# Side-chain swaps in an antibody against a Paenibacillus protein

The target, a DUF4279 domain-containing protein from Paenibacillus (possibly just one domain): MKKTNVMVEFIITGDELNPNMVTEKLEMIPHHNWLKGDAIPGKSLTRKDSCWIISTGYEESLDINEQLEKMINRLSKKTNVLKEIKAMYNLDFLFAIIVNVENNEKPSMYFDSRFIEFTNDIKSEFYIDLYIY

The starting antibody Fv: VH: EVQLQESGPSLVKPSQTLSLTCSVTGDSVEDILGSWIRKFPGNKLEYMGYIADEDITVYHPSLKSRISITRDTSKNQYYLQLNSVTTEDTATYYCASTARAVWGAGTTVTVSS VL: DIVLTQSPATLSVTPGDSVSLSCRASQSIRNLLHWYQQKSHESPRLLIKYATESVSGIPSRFSGSGSGTDFTLSINSVETEDFGMYFCQQSFTNPRTFGGGTKLEIK

Backbone model:
Amino acid sequence: MKKTNVMVEFIITGDELNPNMVTEKLEMIPHHNWLKGDAIPGKSLTRKDSCWIISTGYEESLDINEQLEKMINRLSKKTNVLKEIKAMYNLDFLFAIIVNVENNEKPSMYFDSRFIEFTNDIKSEFYIDLYIY
Amino acid sequence: EVQLQESGPSLVKPSQTLSLTCSVTGDSVEDILGSWIRKFPGNKLEYMGYIADEDITVYHPSLKSRISITRDTSKNQYYLQLNSVTTEDTATYYCASTARAVWGAGTTVTVSS
Amino acid sequence: DIVLTQSPATLSVTPGDSVSLSCRASQSIRNLLHWYQQKSHESPRLLIKYATESVSGIPSRFSGSGSGTDFTLSINSVETEDFGMYFCQQSFTNPRTFGGGTKLEIK
């Protein structure tokens, strides 16, 4: 029986981004990365931007802050580096919050001041993909 | 302000395992990308591999069958193990945080009968 | 593996001369090329990162140029403490690799 689960991804994109540079500068290994022009598996299209992604993976959760806090804790010591590379390479930052609701058990989706301050400090956007089963 | 210091044996016999320790001060070992690099006689440098966040490791393909890089956050250390050494593994071994431009002083290891 | 070819293998100069050291990559590595100095009995010291970026605490006489496959380390007015080995190192792809080095020695 499936239960409600949440995944948070932090996504860095840029036309001229090299993912290995991000890995070196942040000292963090991405879960996914690609270069502009790479083939998209199973499709005839190529990647339009270079991308670097870290993820919490899907976890059973009734509160998105459990995953948001994990991601912020990983990134909190990297704020100055994030600002530097964003300015130097004209990068975009994004939090993706993927929520799969099972059996009408809706999670808390509360955004606290720490998350708001963090995303504003690094000039990151965020979005929620909500899937109800 | 990160500092790195190697420790371990200076002499290892062929076929044994070389084990080295890098002690980290000034930051947590879990927040750095910890590398091992060696210099052979004749001044050739080899980037052996590194350990990153979540204990993810990247190894030089020629060493992958016999290298292991690990860490211990409670001791603030990371380690090199190199199995089945030969005289060709005689080198000066460095631990380094290349992203922070910090290297240990190096330790010379001789592999000899 | 990306091969980095450094030339010349040895460069003999008088203090005060200006010199250029070459590093050529077997394929494009964009700007992910770093320069190190290593003197006898010392650890490598990072001089230039990402082909052209200065490193705090490194004298301004050291500069880097190039991108893609051809890279140059320049030393304007060599000083006596500059003699030693110089290595380039790429971080574009794994395995990370070093060049074979250039020895800078007194003439």

The target site includes helical residues Asn20, Met21, Glu24, Lys25, Arg74, Lys77 and Lys78, loop residues Asn18, Glu27 to Pro30 and Leu35, and His31 on a strand. Numbering runs sequentially along each chain, and antibody residues are marked heavy or light.

All structures and binding outcomes here come from a model, and none has been measured. Each variant is compared with the reference, the best design so far.

## Heavy Leu33→Lys and light Tyr50→Phe

How does this pair, in CDR-H1 and CDR-L2, fare?

Result: Computed binding goes down sharply. In the reference, heavy Leu33 packs against target Glu27 and makes a backbone hydrogen bond to it, while light Tyr50 rests on target Met21 and Lys25 and hydrogen-bonds to Glu24. Phe lacks the hydroxyl, but the variant cannot be placed reliably and neither swap can be blamed alone.

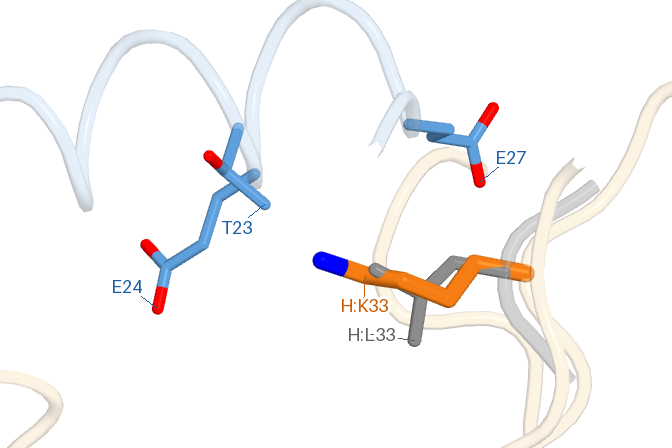
Heavy Leu33→Lys, overlaid on the earlier pose near target Thr23, Glu24 and Glu27, with the old side chain gray, the new orange and the target blue. The close-ups each come from a single predicted structure, whose polar contacts are dashed; the description keeps to bonds found in a majority of the models.

## Heavy Ile32→Ser

What does a small, polar residue do here in CDR-H1?

Result: It is predicted to boost binding greatly, giving a new reference. Both residues only graze target Glu27. Elsewhere, heavy Val58, light Ser91 and light Phe92 gain contacts with target Ile29, Asn20 and Leu35, respectively, while CDR-H3 loses some with Glu27. The smaller side chain may let the antibody settle differently.

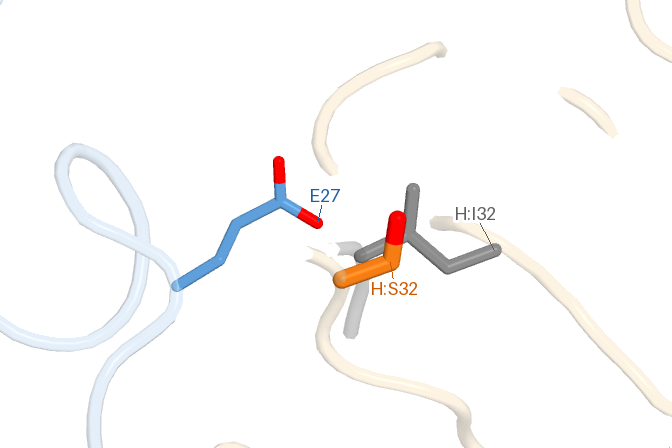
Heavy Ile32→Ser beside target Glu27.

## Heavy Glu54→Asp

Does shortening this CDR-H2 acid matter?

Result: The variant is less likely to bind, by the model, and is dropped. Either acid packs against target Arg74 and forms a salt bridge with it. A few contacts even appear elsewhere, so the decline has no evident cause.

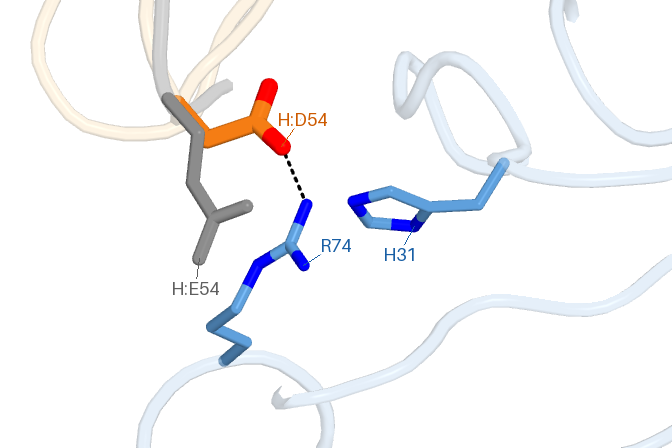
Heavy Glu54→Asp near target His31 and Arg74.

## Light Arg30→Tyr

What follows from an aromatic ring here in CDR-L1?

Result: Computed binding goes down steeply, so the reference stands. Arg hydrogen-bonds to the backbone of target Leu17, whereas Tyr merely brushes Asn18. The lost bond need not be the cause, since a rigid ring may simply fit this edge poorly.

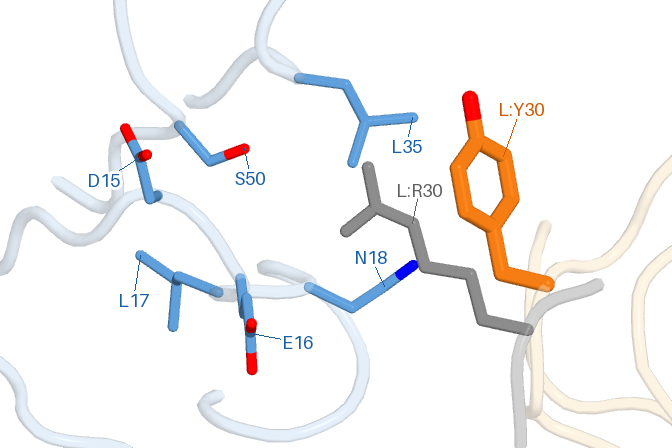
Light Arg30→Tyr near target Leu17, Asn18 and Leu35.

## Heavy Leu33→Ser

How does Ser do at this CDR-H1 position?

Result: The swap is predicted to diminish binding severely and is discarded. Leu lies against target Glu27, while with Ser the model finds no dependable arrangement. Ser keeps the backbone that makes the hydrogen bond, which suggests that Leu's hydrophobic bulk matters.

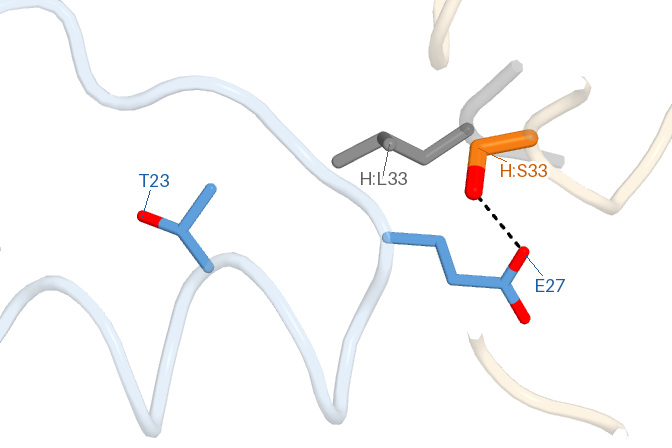
Heavy Leu33→Ser near target Thr23 and Glu27.

## Heavy Ser32→Asp

What happens when this CDR-H1 position takes a charge?

Result: The variant is far less likely to bind, by the model, so Ser stays. Ser sits just within reach of target Glu27, and the Asp variant has no trustworthy placement. Repulsion between the acids is a plausible reason.

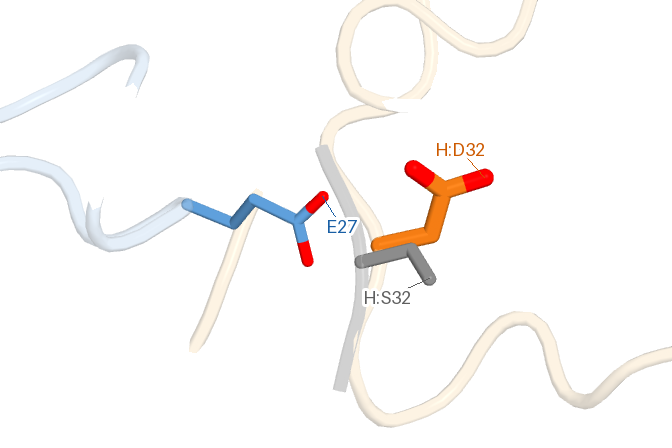
Heavy Ser32→Asp beside target Glu27.

## Heavy Ile56→Arg and light Arg30→Gln

What comes of these swaps in CDR-H2 and CDR-L1?

Result: Computed binding goes up, and both enter the reference. Heavy Ile56 only packs on target Ile29. Arg keeps that contact, reaches His31 and hydrogen-bonds to the backbone of Ile29 and Pro30, whose carbonyls suit its donor groups. Light Gln30 gives up the target Leu17 bond and skims Asn18 and Leu35. Heavy Arg56 looks the likelier contributor, but it is not tested alone.

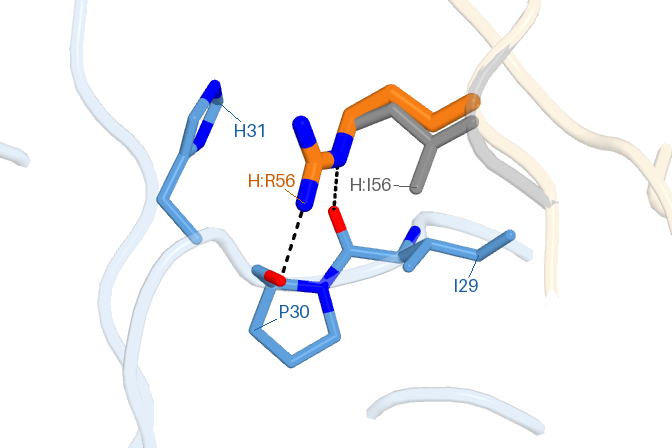
Heavy Ile56→Arg with target Ile29, Pro30 and His31.

## Heavy Ala52→Ser and heavy Arg56→Glu

How do two swaps within CDR-H2 play out?

Result: Together they are predicted to diminish binding greatly, and neither is kept. Both positions still touch target Ile29, but Glu loses the His31 contact and cannot donate Arg's hydrogen bonds to the backbone. That may explain the drop, though heavy Ser52 could share the blame.

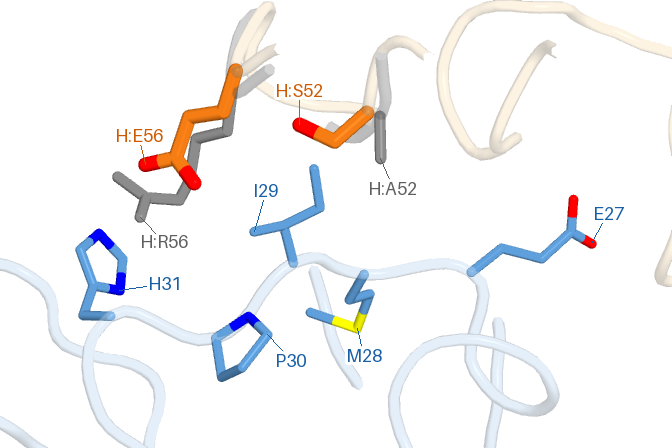
Heavy Arg56→Glu and Ala52→Ser along target Glu27 to His31.

## Heavy Asp53→Arg and light Leu32→Phe

What do larger residues in CDR-H2 and CDR-L1 bring?

Result: Computed binding goes down a long way, leaving the reference unchanged. Heavy Asp53 lightly touches target Met28 and Arg74, whereas Arg presses its positive charge against Arg74. Light Phe32 keeps Leu's contacts with target Asn18 and Met21 but loses Asn20. Either change could be costly.

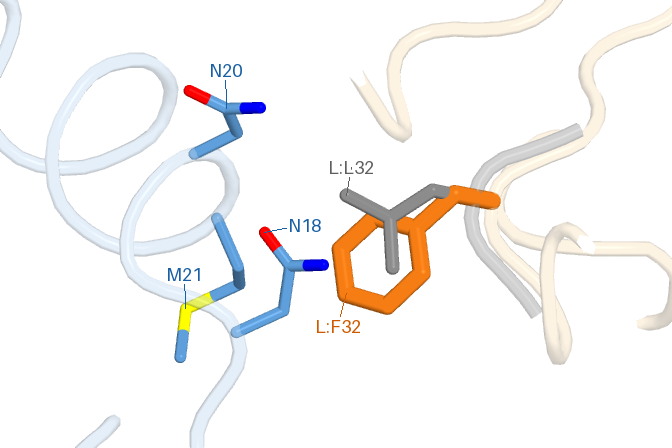
Light Leu32→Phe with target Asn18, Asn20 and Met21.

## Light Arg96→Tyr

What is the effect of removing this CDR-L3 charge?

Result: Computed binding stays about level, and the reference keeps Arg. Its packing and salt bridge with target Glu24 give way to a hydrogen bond from Tyr, while light Glu53 pairs with target Lys25. A neutral donor seems adequate here.

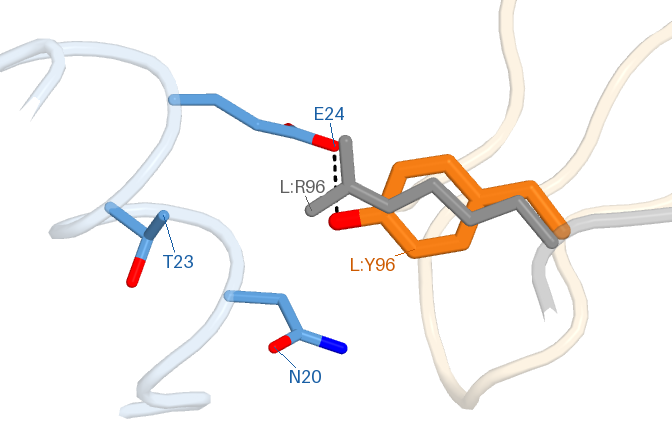
Light Arg96→Tyr near target Asn20, Thr23 and Glu24.

## Heavy Ser32→Ile and light Tyr50→Leu

How do aliphatic residues fare at these CDR-H1 and CDR-L2 positions?

Result: By the model, this variant is much less likely to bind, and it is set aside. Light Leu50 loses Tyr's packing and its hydrogen bond to target Glu24, only grazing Lys25 and Tyr89. Heavy Ile32 still just brushes target Glu27, but it reverses an earlier gain, so the light swap's share is unclear.

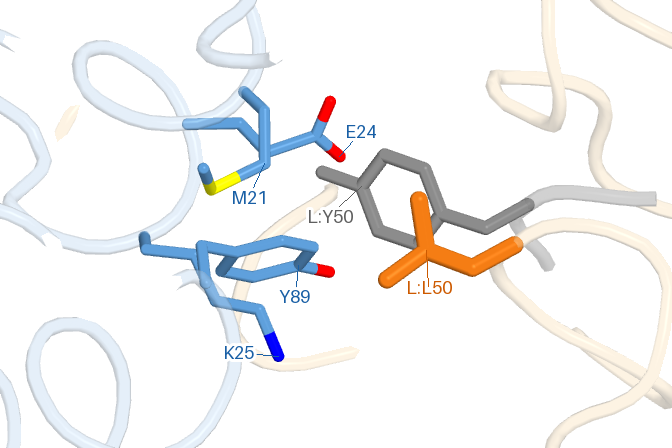
Light Tyr50→Leu among target Met21, Glu24, Lys25 and Tyr89.

## Heavy Ile51→Gly

What does removing this CDR-H2 side chain do?

Result: It is predicted to diminish binding, so Ile remains. Both residues hardly meet target Ile29, yet heavy Ala52, Glu54 and Arg56 lose contacts with target Ile29, Arg74 and Pro30, respectively. Ile probably braces the loop, while Gly loosens it.

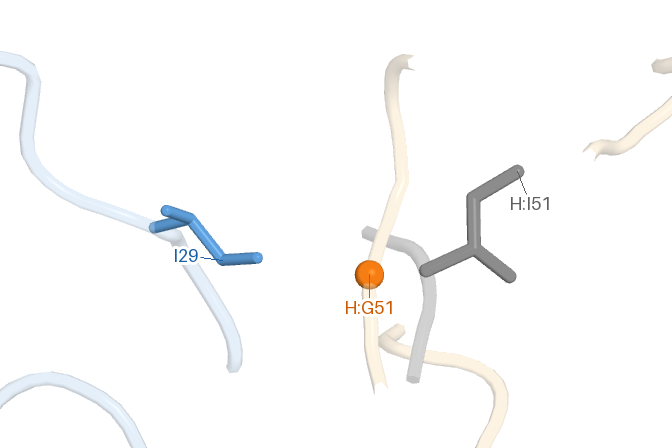
Heavy Ile51→Gly beside target Ile29.

## Heavy Thr57→Pro

What about a constrained backbone here in CDR-H2?

Result: The variant is about as likely to bind, by the model, and is not adopted. Thr's faint contact with target Ile29 disappears. Heavy Arg56 stops packing on that residue, while heavy Glu54 gains a hydrogen bond to target His31, changes that may offset each other.

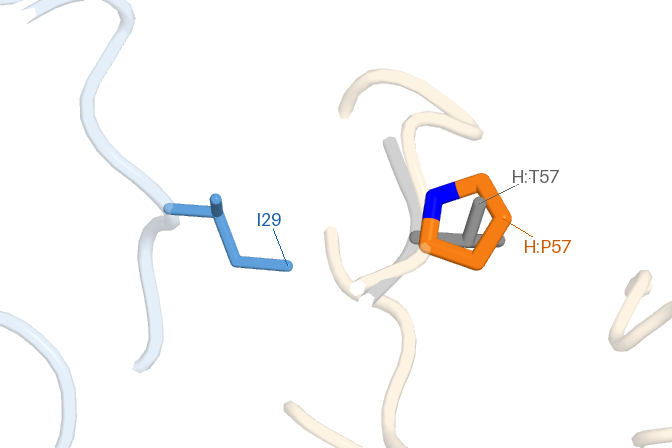
Heavy Thr57→Pro near target Ile29.

## Heavy Asp53→Thr and light His34→Phe

How does this pair, in CDR-H2 and CDR-L1, perform?

Result: Computed binding goes down heavily, and the reference holds. Heavy Thr53 removes an acid near target Arg74 and only skims Glu27 and Met28. Light Phe34 loses His's slight contact with target Glu24, and light Tyr50 lets go of target Met21 and Glu24. Phe may disturb that neighbor, though the swaps are not separated.

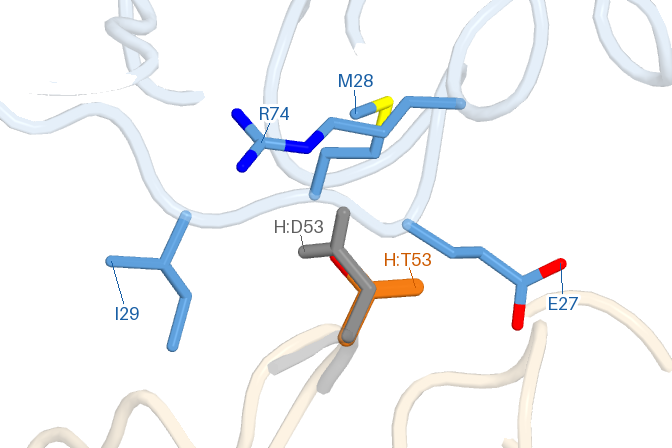
Heavy Asp53→Thr near target Glu27, Met28, Ile29 and Arg74.

## Heavy Glu54→Asp

How does this swap fare with heavy Arg56 and light Gln30 present?

Result: Now it is predicted to boost binding and joins the reference. Asp keeps the packing and salt bridge with target Arg74, and heavy Glu30 replaces heavy Asp31 as the salt-bridge partner of target Lys77. The contacts do not explain the reversal, though the shorter acid may sit better beside heavy Arg56.

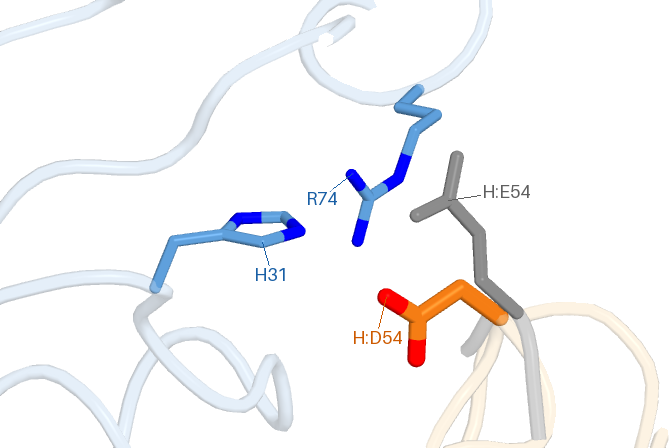
Heavy Glu54→Asp with target His31 and Arg74.

## The resulting design

The best design carries heavy Ile32→Ser, Glu54→Asp and Ile56→Arg, plus light Arg30→Gln: VH: EVQLQESGPSLVKPSQTLSLTCSVTGDSVEDSLGSWIRKFPGNKLEYMGYIADDDRTVYHPSLKSRISITRDTSKNQYYLQLNSVTTEDTATYYCASTARAVWGAGTTVTVSS VL: DIVLTQSPATLSVTPGDSVSLSCRASQSIQNLLHWYQQKSHESPRLLIKYATESVSGIPSRFSGSGSGTDFTLSINSVETEDFGMYFCQQSFTNPRTFGGGTKLEIK

Its computed binding is far above the start's, and its interface is modelled with confidence.

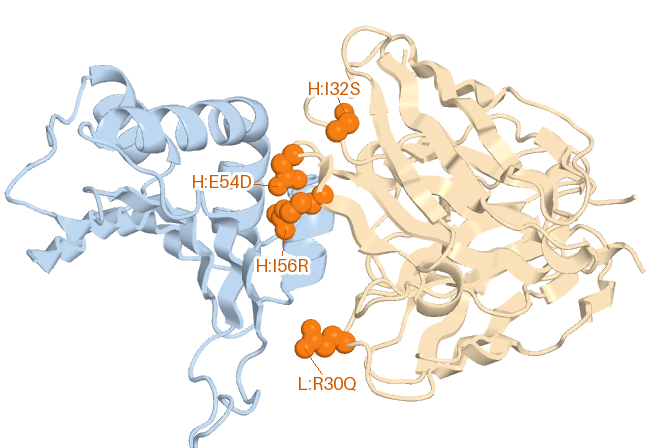
The final complex, with the target pale blue, the antibody pale orange and the changed side chains as orange spheres.

## What this target wants

Around target Glu27, the predictions favor hydrophobic Leu at heavy 33 and small, neutral Ser at heavy 32, with heavy Arg100 supplying a salt bridge. Along target Ile29 to His31, they favor a long hydrogen-bond donor at heavy 56, apparently supported by heavy Ile51. Target Arg74 is met by acids at heavy 53 and 54, where the better length at 54 depends on the rest of the design.

Light Leu32, Tyr50 and Phe92 cover the patch around target Asn18 and Met21. Target Glu24 takes hydrogen bonds from light Tyr50 and Ser91, and either Arg or Tyr serves at light 96.

The predictions argue against Asp or Ile at heavy 32, Ser at heavy 33, Gly at heavy 51 and Tyr at light 30. Less firmly, because these swaps come in pairs, they disfavor an acid at heavy 56 and replacing heavy Asp53 or light Tyr50.